A minibinder against a DUF4019 domain-containing protein

The binder covers a surface made of strands on one side and helices on the other, where exposed nonpolar side chains lie among acidic and basic ones. This surface belongs to a DUF4019 domain-containing protein from unclassified Gemmatimonadaceae, and the sequence shown may be one domain of that protein. The binder has 71 residues.

Target sequence: MRRPTLRRVLSIALLVAAAAACHRTAGGVEPGAAAPVVAVQQFLAAAKAQDIQAMGAVWGNAEKPMREFAPRQEYERRLLIMMCHLRHDESRIGGPQTGEAGRIVFRVDLTQGTKAVSANFTTVKNAGTGRWFVEDFDFPATRALCANPPANP

Starting binder sequence: SDEDLTEDERRERVLEIARRLERMPDDERVRVRTRDALGEPVEWTPEELKEYIYLTGRAPPEVEFLYPPEQ

Predicted complex (target, then binder):
Amino acid sequence: MRRPTLRRVLSIALLVAAAAACHRTAGGVEPGAAAPVVAVQQFLAAAKAQDIQAMGAVWGNAEKPMREFAPRQEYERRLLIMMCHLRHDESRIGGPQTGEAGRIVFRVDLTQGTKAVSANFTTVKNAGTGRWFVEDFDFPATRALCANPPANP
Amino acid sequence: SDEDLTEDERRERVLEIARRLERMPDDERVRVRTRDALGEPVEWTPEELKEYIYLTGRAPPEVEFLYPPEQ
């Protein structure tokens, strides 16, 4: 029979503090992320949380966020399809690789139950704001995670 | 490259690829090859690439259509 120690109490407090530190205002008013890996982290976290608004906030290209390319209903439907492809229990983001035209690419390992896939995620810096967006990910590599895709229009 | 194109030119490229995909025979052996930002090949079925184009409004660079040999 073990008694609680100061180490265990301290560990619990650190976990609470970490959660409080992640308490920052979600979404903010500015699309994109401050760094390429943060864009991927936010994109995957949003997909896991089934939060298409947060997911759309970091999806875009070098010129503008993707939500500016299509009517709201259409881009939201596209986000639902991507969310289906990216449903996961655990993710692991590899180190940055430099791609063409200033892109930064990350290999991401995703698991969903007994399924495991690896897919490259491409990020790009918006030229006007300097913020980073997920531009693309390996759609064929992630298909296995999406058993029941939303109906196509 | 897509960075060198205007938005109208990019849209025209996407429509051209989509139109070509619509005209392809319903043959399970047909593949499409593109390249990712690292220059590595990615192979698609025509249906996968159609869905991607629908999702993003864009086509990957360097689209190559791979047909089975004529029999």
């Amino acid at each position: 029979m073990r008694r609680p120690t100061l180490r265990r109490v301290l560990s619990i407090a650190l976990l609470v503090a970490a959660a409080a530190a992640c308490h920052r205002t979600a979404g903010g008013v500015e699309p994109g992320a401050a760094a390429p890996v943060v864009a991927v982290q936010q994109f995957l976290a949003a997909a896991k949380a089934q939060d298409i608004q947060a997911m759309g906030a970091v999806w875009g290209n070098a010129e503008k966020p993707m939500r500016e390319f299509a009517p709201r209903q259409e881009y939201e439907r596209r986000l639902l399809i991507m969310m289906c492809h990216l449903r996961h229990d655990e993710s692991r983001i590899g180190g940055p690789q430099t791609g063409e035209a200033g892109r930064i690419v990350f290999r991401v390992d995703l698991t969903q139950g007994t399924k495991a896939v690896s897919a490259n995620f491409t990020t790009v810096k918006n030229a006007g704001t300097g913020r980073w967006f997920v531009e693309d990910f390996d759609f064929p590599a992630t298909r296995a995670l999406c058993a029941n895709p939303p109906a196509n229009p | 490259s897509d960075e060198d194109l205007t938005e109208d030119e990019r849209r025209e490229r996407v429509l051209e690829i989509a139109r070509r995909l619509e005209r392809m025979p319903d043959d399970e052996r047909v593949r499409v090859r593109t390249r990712d930002a690292l220059g590595e090949p990615v192979e698609w079925t025509p249906e996968e690439l159609k869905e991607y184009i629908y999702l993003t409004g864009r086509a990957p660079p360097e689209v190559e259509f791979l047909y089975p040999p004529e029999q």

In the starting model, the binder's second helix lies across the middle of the site. Its Leu55 rests against target Arg78, Ile81 and Phe139, while its Glu48 pairs with target Arg143 and its Tyr52 hydrogen-bonds to target Asp136. In the binder's loops, Leu38 meets target Gln97 and Val105, and Arg58 pairs with target Glu135.

All structures and effects on binding described here are computed predictions, and none is a measurement. Each trial makes one or more substitutions in the template, meaning the best design up to that point, and is compared with it.

Trial 1. G39H leaves predicted binding essentially unchanged. Binder Gly39 sits in a loop and has no steady contact with the target, and the histidine that replaces it only grazes target Glu100. There appears to be room for a side chain here, but little for it to engage. The template keeps its glycine.

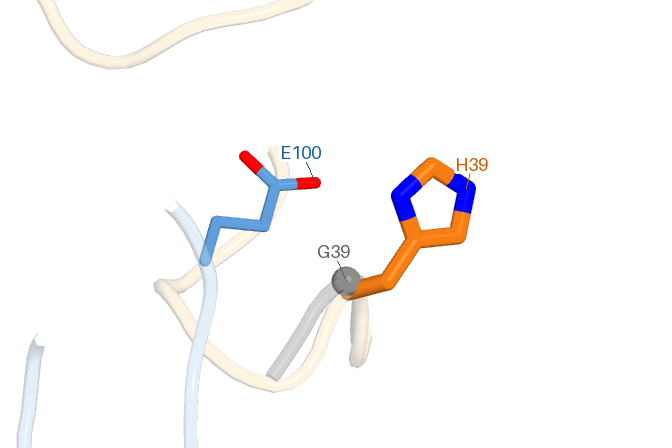
G39H beside target Glu100, with the old side chain in gray, the new one in orange and target residues in blue, as in all the close-ups. Each close-up shows one of several predicted models, with close polar atoms joined by dashes; only those that persist from model to model count as bonds in the text.

Trial 2. E40Y gives a predicted loss. Glu40, in the same binder loop, makes only glancing contact with target Asn120, yet with tyrosine in its place the binder cannot be positioned reliably. So marginal a contact does not explain the result, and the substitution is dropped.

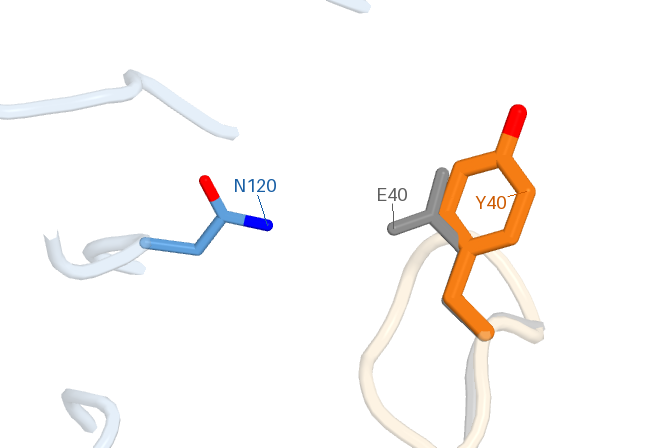
E40Y, shown with target Asn120.

Trial 3. With E7V, predicted binding stays about level. Glu7, in the binder's first helix, lies close to the like charge of target Glu63. Valine removes that potential repulsion and makes no steady contact of its own, which suggests that the pairing costs little. Glu7 remains.

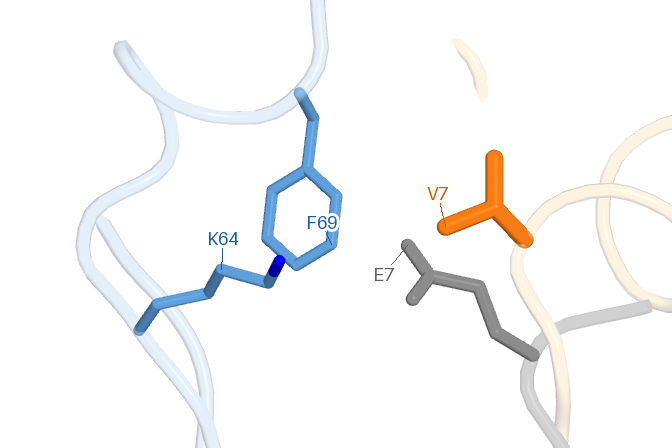
E7V, shown with target Lys64 and Phe69.

Trial 4. R10T produces a large predicted gain. Arg10, also in the first helix, only brushes target Glu63, and the shorter threonine has no steady contact at all. Elsewhere, binder Thr56 now packs against target Trp59 and Phe139, while binder Glu51 loses its packing on Phe139. The benefit is therefore probably indirect: removing the long arginine may let the second helix settle better against these aromatic rings. This variant becomes the template, and in it binder Glu7 forms a salt bridge with target Lys64.

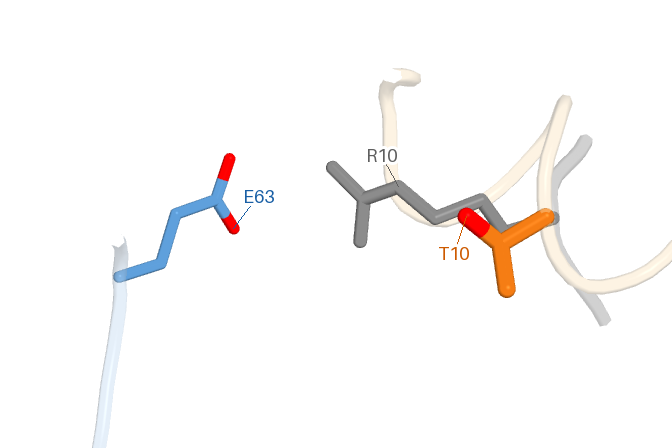
R10T, shown with target Glu63.

Trial 5. D4W/R58K results in a predicted loss. Binder loop residue Asp4 has no steady partner, whereas tryptophan reaches target Trp59, Gly60, Met66 and Phe69. Lys58 preserves the hydrogen bond that Arg58 makes to the backbone of target Glu135 and also lies against target Asp136. The binder shifts on the target, however, so the added contacts may come at the expense of the overall fit. Neither substitution can be blamed individually, and both are set aside.

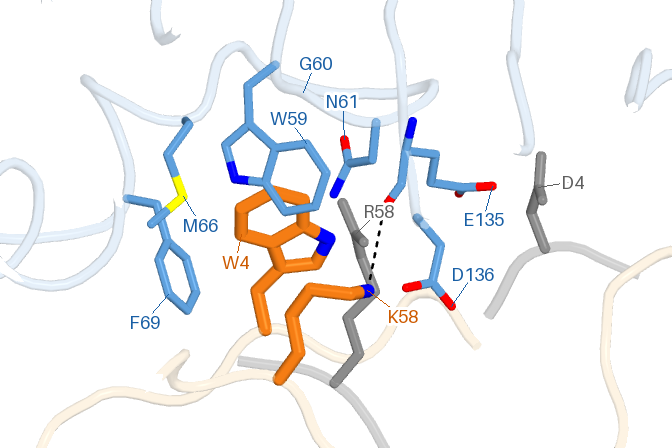
D4W/R58K, shown with target Trp59, Gly60, Asn61, Met66, Phe69, Glu135 and Asp136.

Trial 6. D2N/E7D makes no appreciable difference to predicted binding. Position 2, in the binder's opening loop, has no steady target contact as either aspartate or asparagine. Asp7 retains the charge of glutamate but is one methylene shorter, and the salt bridge with target Lys64 disappears. That exposed ion pair seems to contribute little. The template is unchanged.

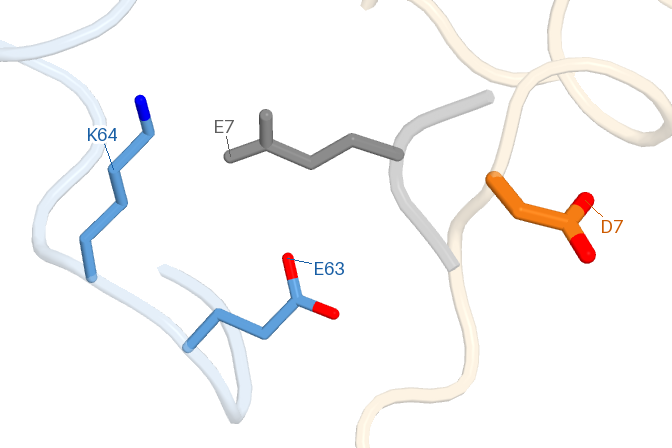
E7D, shown with target Glu63 and Lys64.

Trial 7. E7Y brings a large predicted loss. The binder gives up its salt bridge to target Lys64, and the tyrosine instead lies against target Ala70 and Glu74, hydrogen-bonding to the latter. Since trial 6 loses the same bridge without penalty, the likelier cause is the bulky ring, which may favor a poorer placement of the first helix. It is not carried forward.

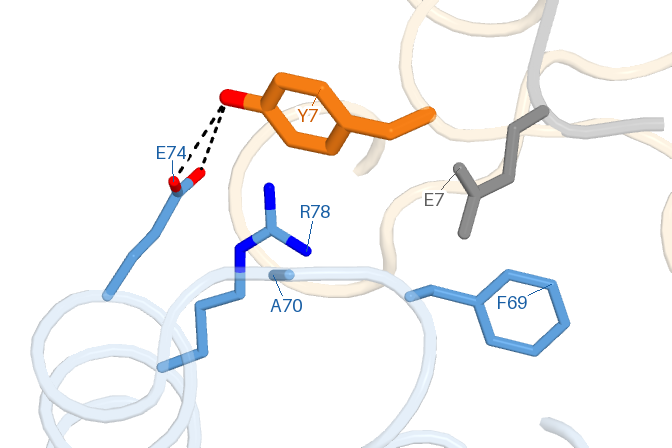
E7Y with target Phe69, Ala70, Glu74 and Arg78, the old binder laid onto the new pose.

Trial 8. For L55F, the outcome is a predicted loss. Phenylalanine touches the same target residues as leucine, namely Arg78, Ile81 and Phe139, but its neighbor in the binder's second helix, Thr56, loses contact with target Trp59 and Phe139. A larger, rigid ring plausibly props the helix away from the surface, undoing the packing that appears in trial 4. Leu55 stays.

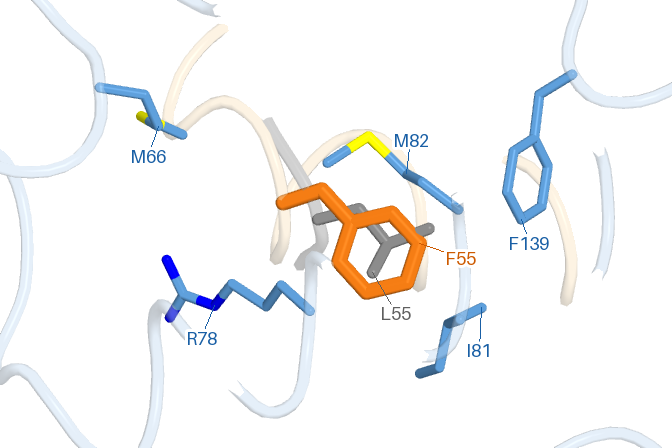
L55F, shown with target Met66, Arg78, Ile81, Met82 and Phe139.

Trial 9. D36Y leads to a large predicted loss. Asp36, in a binder loop, hydrogen-bonds to Asn120 on one of the target's strands, and the tyrosine variant has no dependable placement on the target. A small polar side chain may fit against these strands, or support the shape of the loop, in a way that an aromatic ring cannot. The aspartate is retained.

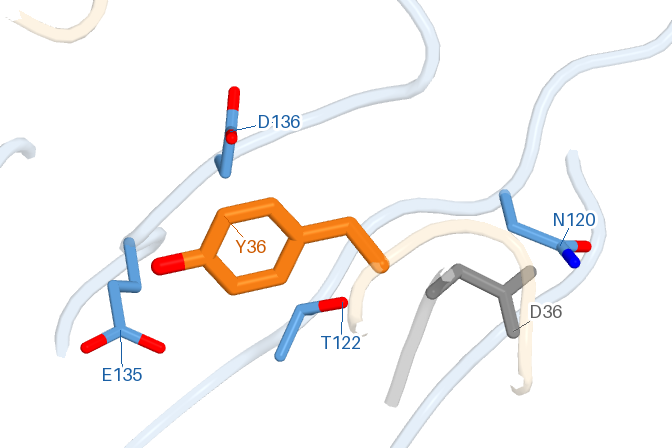
D36Y, shown with target Asn120, Thr122, Glu135 and Asp136.

Trial 10. E7L registers a predicted loss. Leucine cannot form the salt bridge with target Lys64 and only just reaches that residue. Valine on the earlier template and aspartate in trial 6 are both tolerated, so loss of charge or of the bridge is an incomplete explanation. Larger uncharged side chains may suit this polar edge poorly, though the contacts do not show why. The template keeps Glu7.

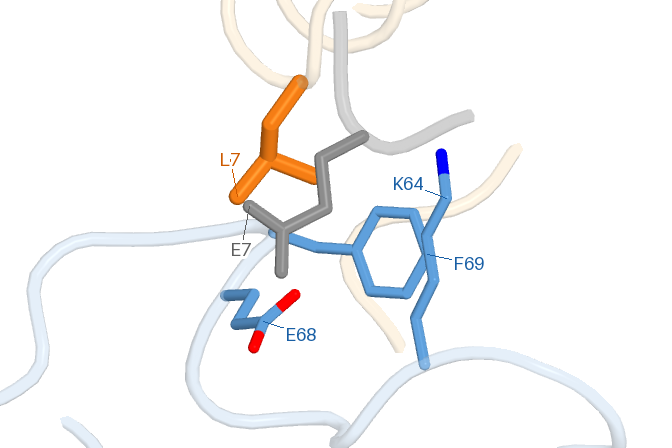
E7L with target Lys64, Glu68 and Phe69, the old binder laid onto the new pose.

Trial 11. E51M yields a predicted loss. Glu51, in the binder's second helix, lightly touches target Ile81, His85 and Arg143. Methionine packs against target Ile81, Phe139 and Asn152, and binder Tyr54 and Leu55 add contacts with target Ile81 and Met82, respectively. Against this, binder Ala37 loses its backbone hydrogen bond to target Glu100 and its contact with Arg103, binder Tyr52 leaves target Phe139, and binder Asp36 approaches the like charge of target Asp138. The extra nonpolar packing apparently fails to offset these changes and the removal of an acid near Arg143. The variant is discarded.

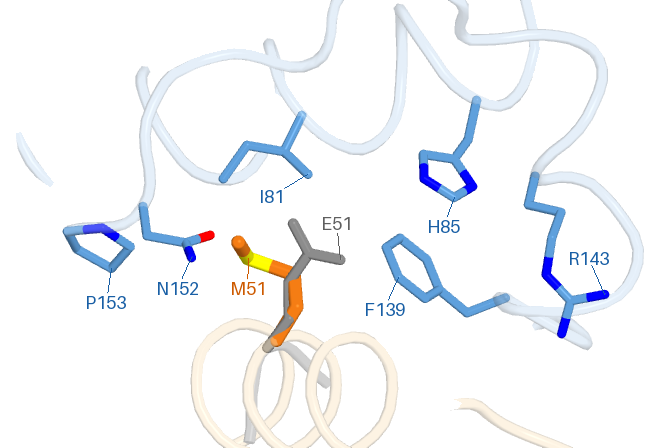
E51M, shown with target Ile81, His85, Phe139, Arg143, Asn152 and Pro153.

Trial 12. E43Y is about neutral for predicted binding. On the binder's second strand, glutamate and tyrosine alike make only fleeting contact with target Pro140. The hydrogen bond from binder Asp36 to target Asn120 lapses without evident cost, suggesting that the result of trial 9 involves more than that bond. The template stands.

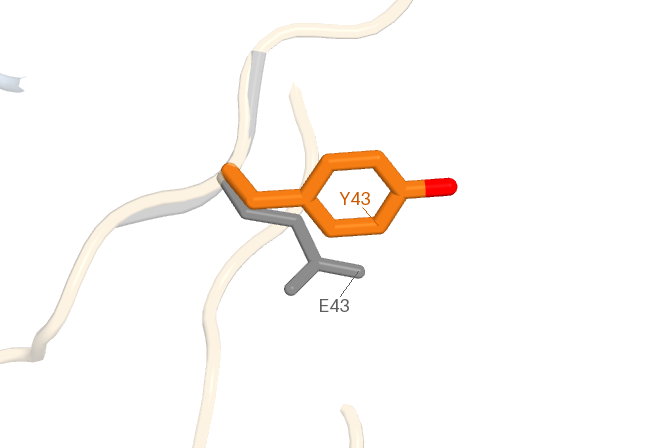
E43Y, with no target residue near enough to be drawn.

Trial 13. R58F causes a large predicted loss. Arg58, in the loop after the binder's second helix, donates a hydrogen bond to the backbone of target Glu135, and with phenylalanine the modelled complex becomes uncertain. The ring offers neither a donor nor a positive charge, so it is probably a poor match for the acidic patch of target Glu135 and Asp136. Arginine is kept.

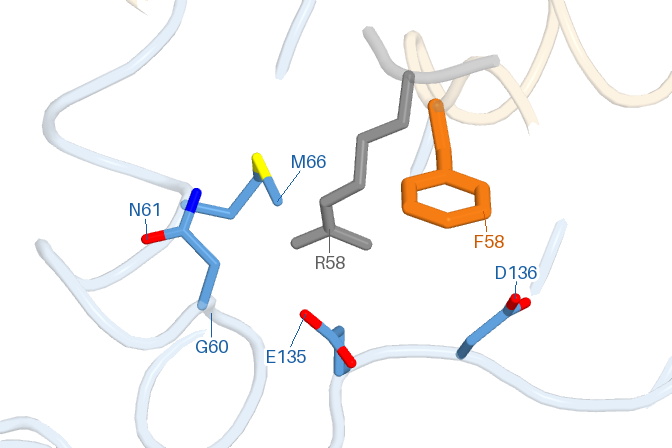
R58F, shown with target Gly60, Asn61, Met66, Glu135 and Asp136.

Trial 14. L55P/R58D also gives a large predicted loss. The template relies here on Leu55 packing against target Arg78, Ile81 and Phe139 and on Arg58 bonding to the Glu135 backbone, and the variant finds no convincing binding position. Proline tends to break helices, and aspartate would bring a negative charge toward an acidic patch. Either could be responsible, and neither is adopted.

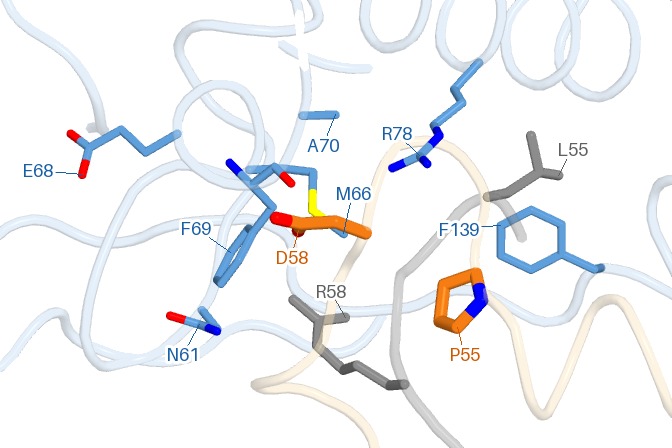
L55P/R58D laid onto the earlier design's pose, with target Asn61, Met66, Glu68, Phe69, Ala70, Arg78 and Phe139.

Trial 15. A37G/Y52K delivers a predicted gain. Like the tyrosine it replaces in the second helix, Lys52 packs against target Asp136 and Phe139, but it exchanges a hydrogen bond to Asp136 for a salt bridge and also bonds to the backbone of target Phe137. In the binder loop, Gly37 gives up the alanine's backbone hydrogen bond to target Glu100 and its packing on Arg103.

The binder shifts. Its Arg33 now pairs with target Glu100, while its Glu3 and Arg35 come near like charges, target Glu100 and Arg103 respectively. Binder Val42 leaves target Pro140, Trp44 leaves Phe139, and Arg58 loses its bond to the Glu135 backbone. Lysine's match to the acidic patch is a plausible source of the gain, but the two substitutions are not tested separately. Both enter the template.

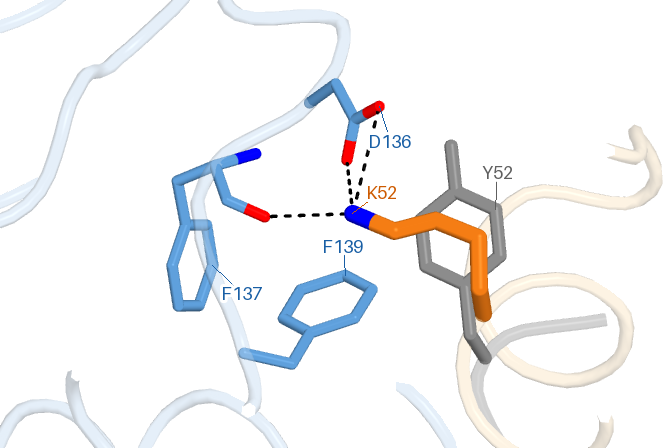
Y52K, shown with target Asp136, Phe137 and Phe139.

Trial 16. From E3D comes a predicted gain. Glu3, in the binder's opening loop, rests on target Ala101 near the like charge of Glu100, whereas the shorter aspartate forms a salt bridge with target Arg103. Binder Arg35 also packs against Arg103, and binder Arg58 forms a salt bridge with target Glu135. The shorter reach seems to turn a repulsive pairing into an attractive one. This variant becomes the template.

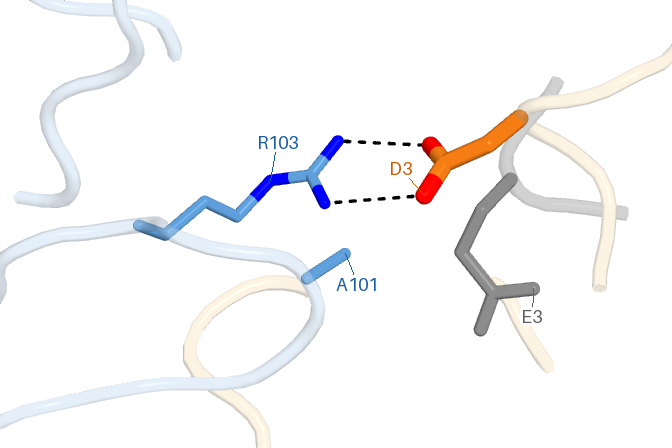
E3D with target Ala101 and Arg103, the old binder laid onto the new pose.

Trial 17. E51Q incurs a large predicted loss. In this template, binder Glu51 hydrogen-bonds to target His85 and forms a salt bridge with Arg143. Glutamine, similar in size but neutral, does neither and lies against target Phe139. The binder moves: its Lys52 loses contact with Phe139, and its Arg35 trades packing on target Arg103 and Asp136 for a salt bridge with Glu135. Together with trial 11, this suggests that the negative charge helps position the helix. Glu51 is retained.

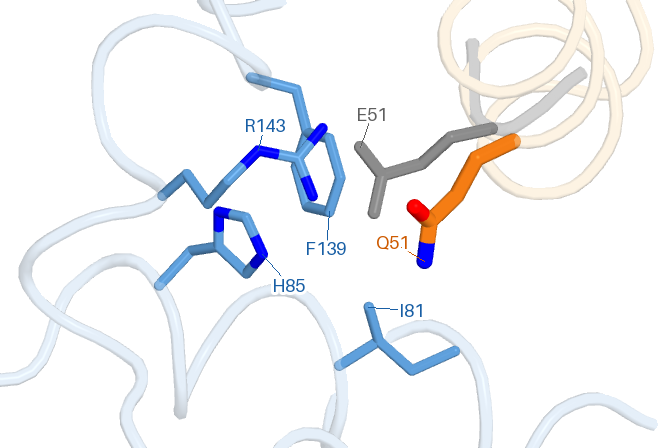
E51Q, shown with target Ile81, His85, Phe139 and Arg143.

The best design overall is the template from trial 16, carrying E3D/R10T/A37G/Y52K. It shows a large predicted gain over the starting binder, and its interface is modelled with confidence.

Final binder sequence: SDDDLTEDETRERVLEIARRLERMPDDERVRVRTRDGLGEPVEWTPEELKEKIYLTGRAPPEVEFLYPPEQ

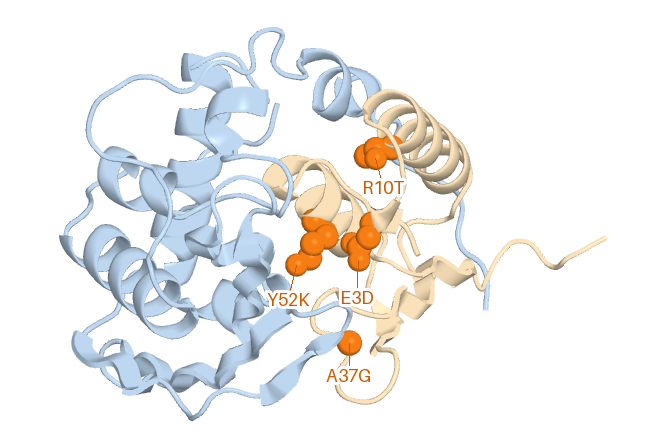
The final complex, with the target in pale blue, the binder in pale orange and the side chains that differ from the start as orange spheres.

For this target, the predictions favor a closely seated helix with nonpolar packing at its center and complementary charges around it. Binder Leu55 meets target Arg78, Ile81, Met82 and Phe139, where leucine fares better than phenylalanine. Beside it, Thr56 covers target Trp59 and Phe139, and Tyr54 packs on target Arg78 and Ile81 and hydrogen-bonds to Glu74. Binder Trp44 on target Pro140 and Leu38 on target Gln97 and Val105 extend the packing, although these supporting positions are not themselves varied.

Around this center, the predictions favor an acid at binder position 51, facing target His85 and Arg143 alongside Glu48, and basic side chains facing target Glu135 and Asp136: Arg58 and Lys52, the latter tested only together with Gly37. Short side chains are preferred at the margins, with aspartate at position 3 for target Arg103, aspartate at 36 near target Asn120, and threonine in place of arginine at 10. They argue against aromatic rings at binder positions 7, 36, 40, 55 and 58, leucine at 7, and neutralizing position 51. On this surface, added contacts at one position often accompany a predicted loss, so each substitution is best judged by how the whole binder sits.